Nanobody design against thiamine-phosphate synthase

The target is thiamine-phosphate synthase from Staphylococcaceae, an enzyme of vitamin B1 biosynthesis. The site is a patch of helices with adjoining loops and a strand. All structures here are modeled, so every effect on binding is a prediction and not a measurement.

Target sequence: MNKNILRLYLIAASSSFENPLKDLETAFKSGVTCFQLREKGDNIKSGQELLDFALEVKALCKKYAVTFIVNDNAELAESVEADGIHIGQDDVKPELLPEYFSDKIIGLSVGNLNELKKSSLDRVSYLGIGPVYSTLSKADAGEAIGTEGLKEVVQQTALPTAAIGGITEKNYKDCLESGADGICVISAITGSDNIEQTVTALLQ

Starting nanobody: QVQLQESGGGLVQPGGSLRLSCAASGSIVSNYIIGWYRQPPGKQREWVATIGINGNISYADSVKGRFAISRDNAKNTVYLQMNDLKPEDTAVYYCNAPLGGSDSWGQGTQVTVSS

The predicted pose of the binder on its target:
């Protein structure tokens, strides 16, 4: 996998934007390189409505050469022919994914060296490492690891890496200086008053 | 803001090849997503191929396997290699940076595929 896919990695649900297809298109035009559809939280789509939305997102990703990843949902990913899937430590293990994914991108979340050490990485294409920063630390996911924790994990893998968790226009460069190949953001873009300006700033 | 100029069009027989050039000035071409688009006679402009800032490439289904987009940073130019050309590929071809002055379409370059 070309690690440049991870340069600017957006994660969002259909409910993350007021006008999701328009706002995603603005983000993609501005230089987002990878998009993960993570349909979780409030006011989420399901069934045929989710499938239809994911197909439209895939078409936008294709138009702007954005790599399209689906979170967790292997059936949805296969149905829309996503470029890959992203899974967490509590999800299906990479070796148990359906045959469709044998030549697809598989991302894995890793929060520390212990999780890295015990993970099966043979089918894994990239690691999402975090949370690096957090103003909303997830108690069940552990504490933020900082740039020191990020660097420690990055140094122990040859896989491409994307830093995630609390990354903003003000701190993203520290993640890249710690050796991550890219940055992954959610609210920095989904909560932005000017998506084009925010994406442009994050690519500086 | 980036300025783009298309060239390399012409008349070609079915099955032939052409290489289009999209020369950039005023800015570095690799800072922009660059797309090739085409407008067939009497039809709306349609997307053909894209090269992203990170070098990712995507094609419309109608040209996949026949066309190849590339970028030469030293020449500040994006290319569209068109192989196995068909009459339906006849169009004015444009390159565009969606955010590099997105209302600023060039004059394009005419490609005519005729037996």
């Amino acid at each position: 996998m070309n690690k440049n896919i991870l340069r600017l990695y957006l994660i969002a649900a259909s409910s993350s934007f007021e006008n999701p297809l328009k706002d995603l298109e603005t983000a993609f035009k501005s230089g987002v390189t990878c998009f993960q559809l993570r349909e979780k939280g409030d006011n989420i789509k399901s069934g045929q409505e989710l499938l239809d939305f994911a197909l439209e997102v895939k078409a936008l990703c294709k138009k702007y050469a954005v790599t399209f990843i689906v979170n967790d949902n292997a059936e949805l990913a296969e149905s829309v022919e996503a470029d890959g899937i992203h899974i967490g430590q509590d999800d299906v293990k990479p070796e148990l994914l359906p045959e469709y994914f044998s030549d697809k991108i598989i991302g894995l979340s890793v929060g520390n060296l212990n999780e890295l050490k015990k993970s099966s990485l043979d089918r894994v294409s990239y690691l999402g490492i975090g949370p690096v920063y957090s103003t909303l630390s997830k108690a069940d996911a552990g504490e933020a690891i900082g740039t020191e924790g990020l660097k420690e994990v990055v140094q122990q893998t040859a896989l491409p890496t994307a830093a995630i968790g609390g990354i903003t226009e003000k701190n993203y460069k520290d993640c890249l200086e710690s050796g991550a190949d890219g940055i992954c953001v959610i609210s920095a873009i989904t909560g932005s008053d000017n998506i084009e300006q925010t994406v442009t700033a994050l690519l500086q | 803001q980036v300025q783009l100029q298309e060239s390399g069009g012409g008349l070609v027989q079915p099955g032939g090849s052409l290489r289009l050039s999209c020369a950039a000035s005023g800015s570095i071409v690799s800072n922009y997503i660059i797309g090739w688009y085409r407008q067939p006679p009497g039809k709306q402009r349609e997307w053909v191929a894209t090269i992203g800032i990170n070098g990712n490439i995507s094609y419309a289904d109608s040209v996949k396997g026949r066309f190849a987009i590339s970028r030469d940073n030293a020449k500040n130019t994006v290319y569209l290699q068109m192989n196995d050309l068909k009459p339906e590929d006849t169009a004015v071809y444009y390159c565009n940076a969606p955010l590099g002055g997105s209302d600023s379409w060039g004059q394009g370059t005419q490609v005519t595929v005729s037996s």

Numbering runs sequentially along each chain, without an antibody scheme. In the starting model, the binder's CDR2 loop hydrogen-bonds to the target's backbone: T50 to K63, N54 to N4, N56 to A65 and S58 to K62. Binder N56 also bonds to target T67. In the framework, W47 rests against target K62 and K63, and D61 forms a salt bridge with K62. I33 of CDR1 and P98 and L99 of CDR3 gather around target K29. Each trial mutates the best design so far and is compared with it.

Trial 1. What do the aromatic substitutions I57F in CDR2 and L99Y in CDR3 do? Prediction: the effect is negative, and the starting design stays. F57 only grazes target A65, as isoleucine did, and Y99 lies against target K29, S30 and E196, as leucine did. Meanwhile, binder N54 and N56 lose their hydrogen bonds to the backbone of target N4 and A65. The rings may shift CDR2 without adding anything useful, but neither can be blamed individually.

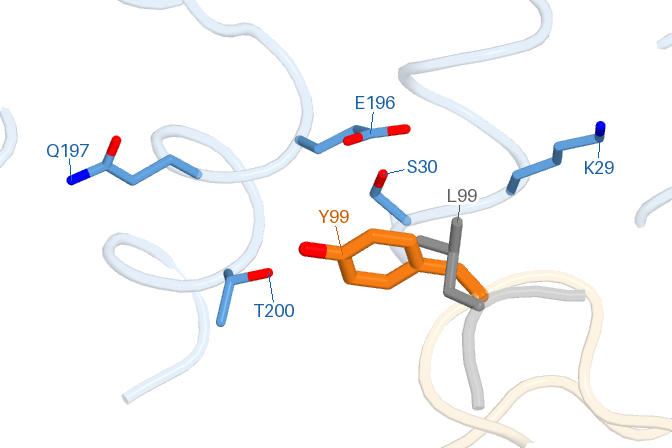
L99Y near target K29, S30 and E196, with the old side chain in gray, the new one in orange and target residues in blue. The close-ups each come from a single predicted structure, whose polar contacts are dashed; the text counts only contacts that most of the models share.

Trial 2. How does the design respond to I33T in CDR1 with T50I and S58R in CDR2? Prediction: the effect is strongly negative. The model cannot place this variant reliably, so only the old contacts offer clues. I33 lay against target K29, while T50 and S58 bonded to the backbone of target K63 and K62. Losing their hydroxyls probably matters, and arginine also brings a positive charge toward the target's lysines.

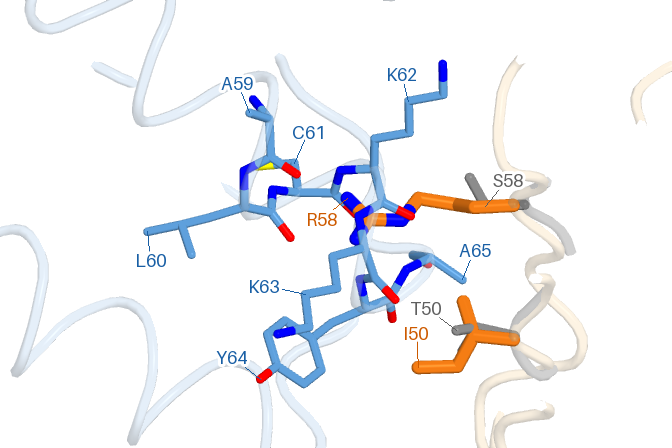
S58R and T50I laid onto the earlier design's pose, near target K62, K63, Y64 and A65.

Trial 3. What happens with S58F alone? Prediction: a large negative effect, with no dependable binding pose. Binder S58 sat against target K62 and A65 while hydrogen-bonding to the K62 backbone. A phenylalanine side chain cannot make that bond and needs much more room, so the result suggests a close, polar fit at this position.

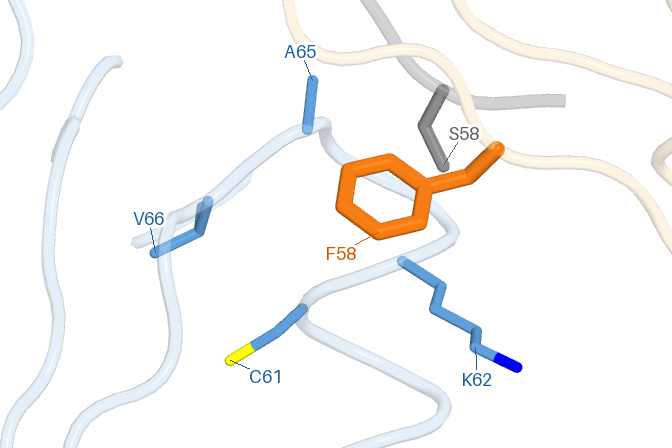
S58F beside target C61, K62, A65 and V66.

Trial 4. What comes of placing two leucines in CDR2, G52L and I57L? Prediction: the effect is strongly negative, and the docking becomes uncertain. Both original residues made only glancing contact with target A65. Replacing glycine adds bulk and restricts the backbone, which makes G52L the more drastic change chemically, but this trial does not separate the two.

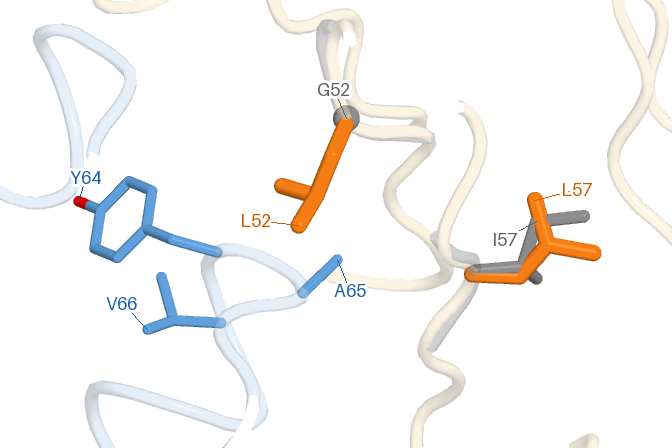
G52L and I57L laid onto the earlier design's pose, near target Y64, A65 and V66.

Trial 5. How does S58D fare when paired with L99M? Prediction: the pair has a large negative effect and leaves the pose unresolved. Aspartate might seem a match for target K62, but binder S58 bonded to that lysine's backbone, and a carboxylate cannot donate a hydrogen bond as a hydroxyl does. Methionine replaces the leucine that lay on target K29, S30 and E196, and its share in the result is unknown.

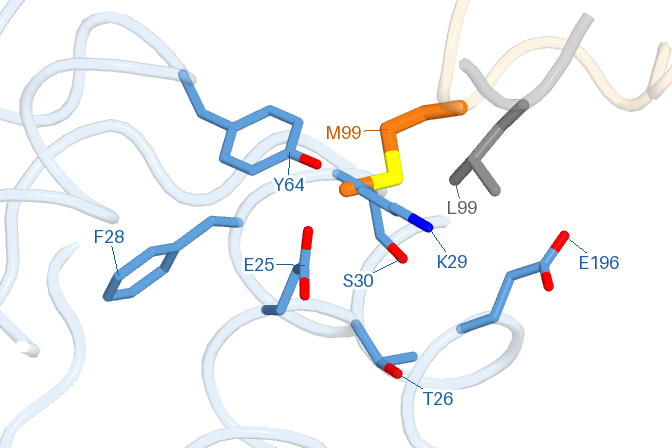
L99M laid onto the earlier design's pose, near target F28, K29, S30 and E196.

Trial 6. What follows from three CDR2 mutations, T50L, I53E and I57Y? Prediction: the effect is again strongly negative, with no trustworthy pose. I53 only skimmed target R7, G31 and L203, and I57 skimmed A65. T50 had more to lose, since it bonded to the backbone of target K63 and nestled against Y64 and A65. Removing its hydroxyl is a plausible cause, though untested on its own.

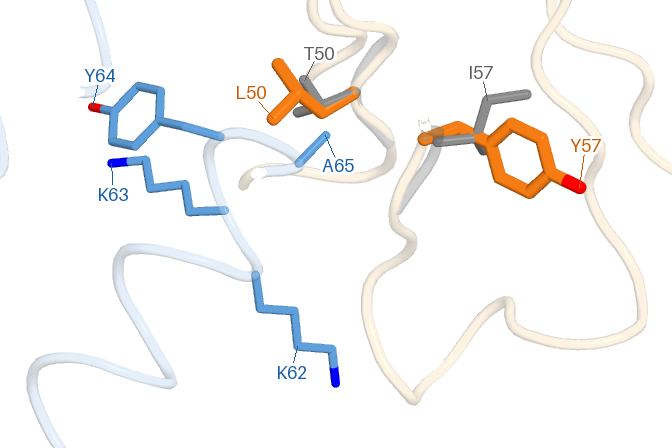
T50L and I57Y laid onto the earlier design's pose, near target K62, K63, Y64 and A65.

Trial 7. What does I57T do by itself? Prediction: the effect is positive, and this becomes the best design so far. Threonine keeps isoleucine's branched shape but is smaller and polar, and it still only brushes target A65. Nearby, binder T50 gains packing against target K63, while N56 loses packing against A65. A small adjustment of CDR2 may be responsible, but the contacts at position 57 do not explain the gain.

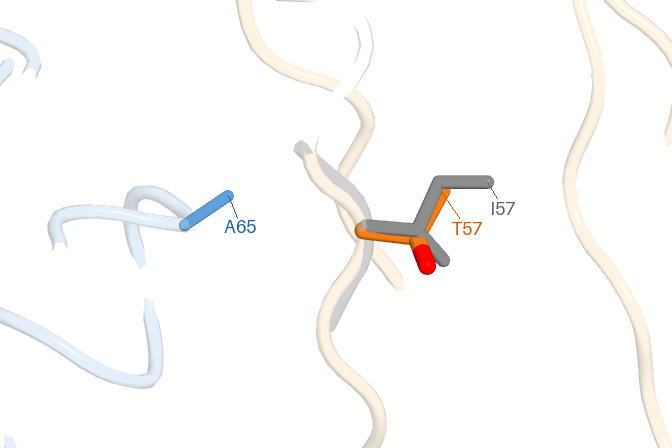
I57T beside target A65.

Trial 8. Does G101S in CDR3 make a difference? Prediction: the effect is neutral, and the mutation is not kept. Neither glycine nor serine holds a steady contact with the target here, so the new hydroxyl has no partner across the interface. Binder T50 loses its packing against target K63, at no evident cost.

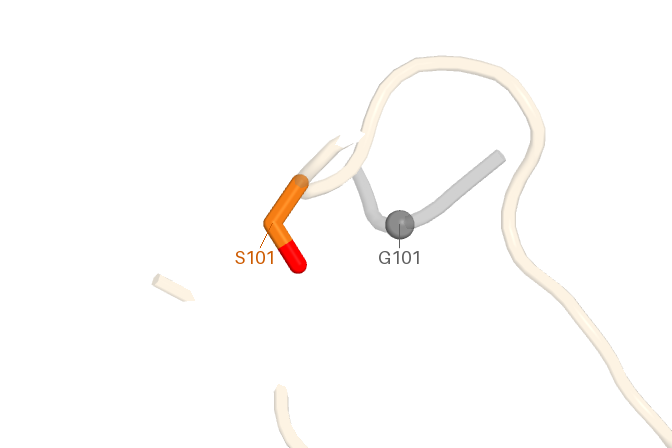
G101S, with no target residue close enough to be drawn.

Trial 9. What if S58Q puts a longer polar side chain in CDR2? Prediction: a strongly negative effect. Glutamine still lies against target K62 and A65, but the hydrogen bond to the K62 backbone is gone. Added contact between binder L99 and target K29 does not make up for it. Polarity alone is apparently insufficient at position 58, and serine's short reach seems to put its hydroxyl just where the backbone can use it.

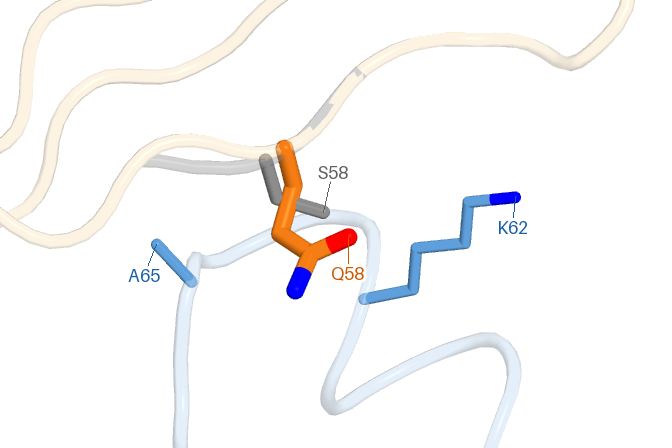
S58Q beside target K62 and A65.

Trial 10. How do the hydrophobic replacements T50V, S58I and P98L perform together? Prediction: their effect is negative and large, and the model settles on no reliable pose. Valine is about the size of threonine but, like isoleucine, lacks a hydroxyl, so the side chains at 50 and 58 can no longer bond to the backbone of target K63 and K62. That loss could be enough to explain the result. It says little about replacing P98, which rested on target K29 and Y64.

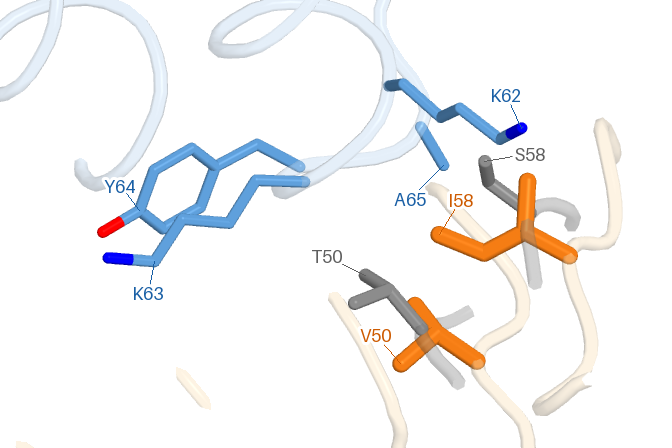
S58I and T50V near target K62, K63, Y64 and A65.

Trial 11. What is the result of G52A, which adds a single methyl group to CDR2? Prediction: the effect is essentially neutral, so the best design so far is unchanged. Alanine lightly touches target Y64 as well as A65, while binder T50 loses its packing against target K63. There seems to be room for a methyl group, but little to gain from it here.

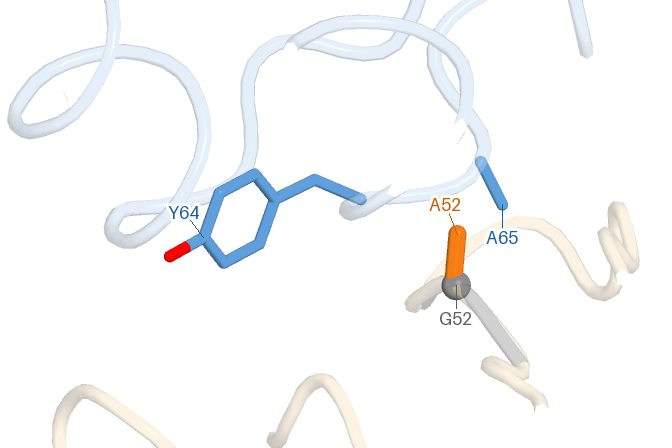
G52A beside target Y64 and A65.

Trial 12. What happens when P98V and G101S enter CDR3 together? Prediction: the effect is positive, and both are carried forward. V98 keeps proline's contact with target K29 and gives up Y64, which binder I33 now meets. S101 hydrogen-bonds to target E196 through both backbone and side chain, while binder L99 loses its packing there. Binder Y59 gains a backbone hydrogen bond to target K62, and N56 bonds to T67. Since G101S alone was neutral, removing proline's rigid ring may let the loop bring serine to the glutamate, although P98V is not tested alone.

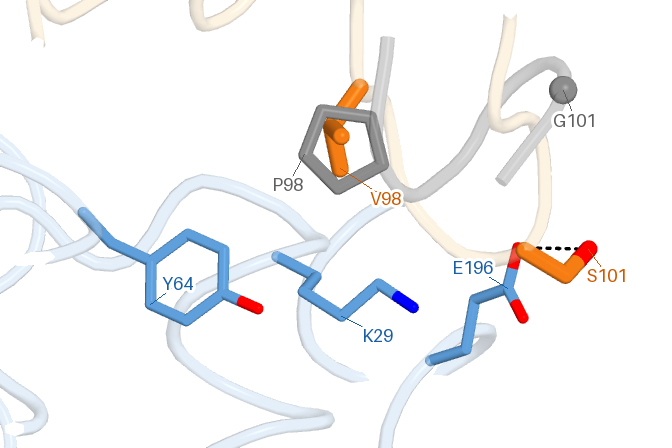
P98V and G101S near target K29, Y64 and E196.

Trial 13. How does I53P affect the design? Prediction: the effect is neutral, and isoleucine stays. In this design, neither residue at position 53 has a lasting contact with the target. CDR2 appears to accept proline's backbone constraint at this point without benefiting from it.

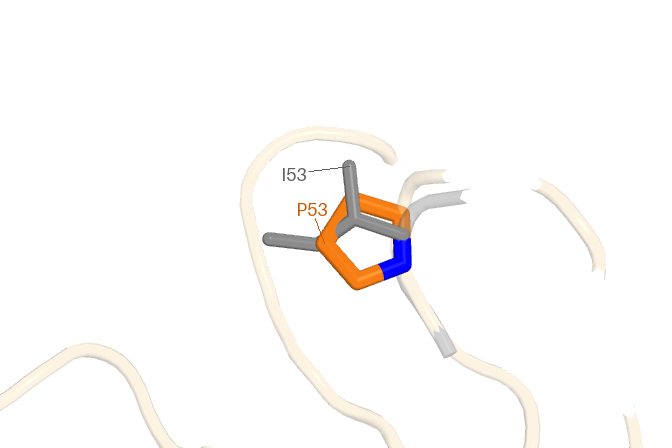
I53P, with no target residue near enough to be shown.

Trial 14. What does another CDR3 serine, G100S, bring? Prediction: a large negative effect. G100 made a backbone-to-backbone hydrogen bond with target K29, and serine trades it for a bond to target E196. Binder S101 loses its backbone bond to E196, and packing against target Y64 passes from I33 to V98. Glycine probably permits a loop shape that serine disturbs, so the new hydrogen bond comes at the cost of better ones.

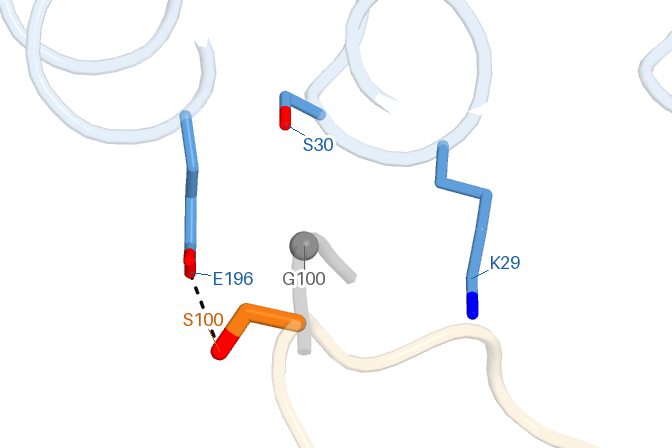
G100S near target K29, S30 and E196.

Trial 15. What is the combined effect of G52A and Y59D in CDR2 and D103E in CDR3? Prediction: it is positive, and all three join the best design so far. The contacts do not account for this. A52 grazes target Y64 and A65, D59 loses the backbone bond that tyrosine made to target K62, and E103 stays off the interface like the aspartate before it. Binder N56 also loses its bond to target T67. Extra negative charge near K62 might help, but no single mutation can be credited.

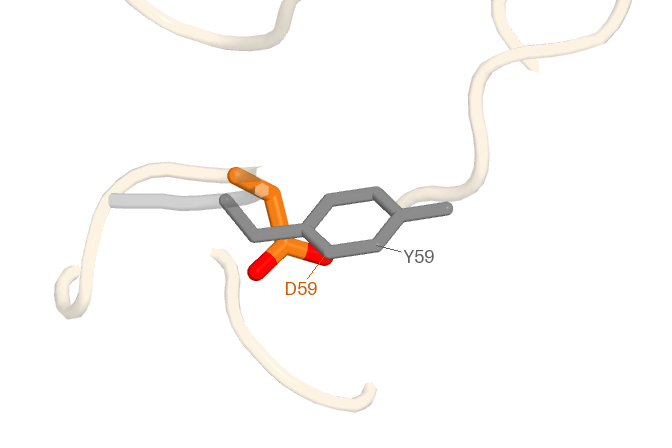
Y59D, with no target residue close enough to appear.

Trial 16. How does V98F fare alongside the reversions D59Y and S101G? Prediction: the effect is strongly negative. F98 reaches target Y64 as well as K29, but binder I33 loses Y64, T50 loses packing on target K63, and G100 loses its backbone bond to K29. G101 keeps only the backbone bond to target E196, and Y59, like aspartate, just brushes K62. The ring may crowd CDR3 out of position, though the reversions could contribute too.

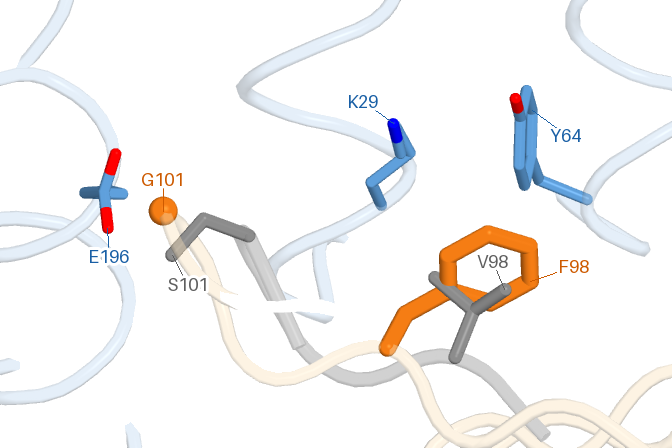
V98F and S101G near target K29, Y64 and E196.

Trial 17. What does T57L change? Prediction: the effect is neutral, and threonine is retained. Leucine has the same marginal contact with target A65, so position 57 does not seem to need a polar side chain. This also points toward G52L as the trouble in trial 4, although the surrounding sequence now differs.

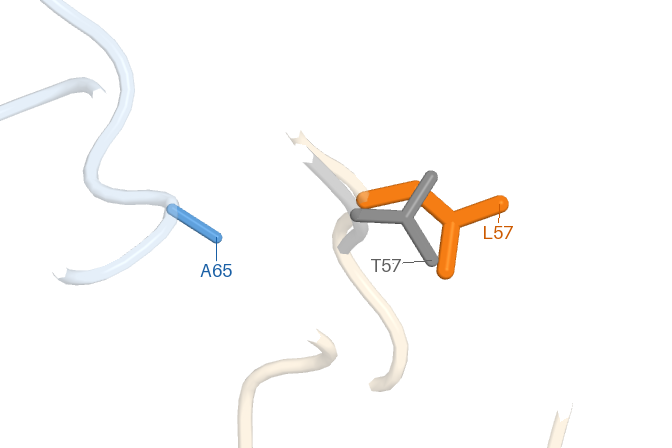
T57L beside target A65.

The best design overall comes from trial 15 and carries G52A, I57T, Y59D, P98V, G101S and D103E. Relative to the start, the predicted effect is strongly positive, and the modeled interface is confident.

Final nanobody: QVQLQESGGGLVQPGGSLRLSCAASGSIVSNYIIGWYRQPPGKQREWVATIAINGNTSDADSVKGRFAISRDNAKNTVYLQMNDLKPEDTAVYYCNAVLGSSESWGQGTQVTVSS

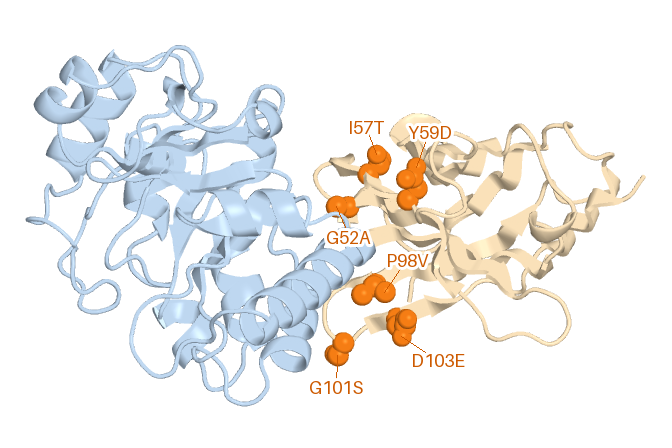
The whole final complex, with the target in pale blue, the binder in pale orange and side chains that differ from the start as orange spheres.

For this target, the predictions favor short polar side chains that reach the exposed backbone from K62 to A65. Serine at binder position 58 has the firmest support, since both single replacements are strongly unfavorable. T50 and N56 bond to the same stretch, and N54 to target N4, though their roles are not isolated. Around them, binder W47 and Y37 supply aromatic packing against the lysines of that stretch, and D61 pairs with target K62.

At target K29, Y64 and E196, the predictions favor compact hydrophobic residues at binder positions 33 and 98, glycine at 100, and serine at 101 in combination with V98. Positions 53 and 57 lie at the margin and tolerate some variety, while 52 accepts alanine. The models argue against enlarging S58 or replacing G100 with serine and, less conclusively, against removing the T50 hydroxyl or adding bulk at 52 or 98. A new contact is unlikely to pay if it displaces the hydrogen bonds to the target's backbone at K29 or K62 made by G100 and S58.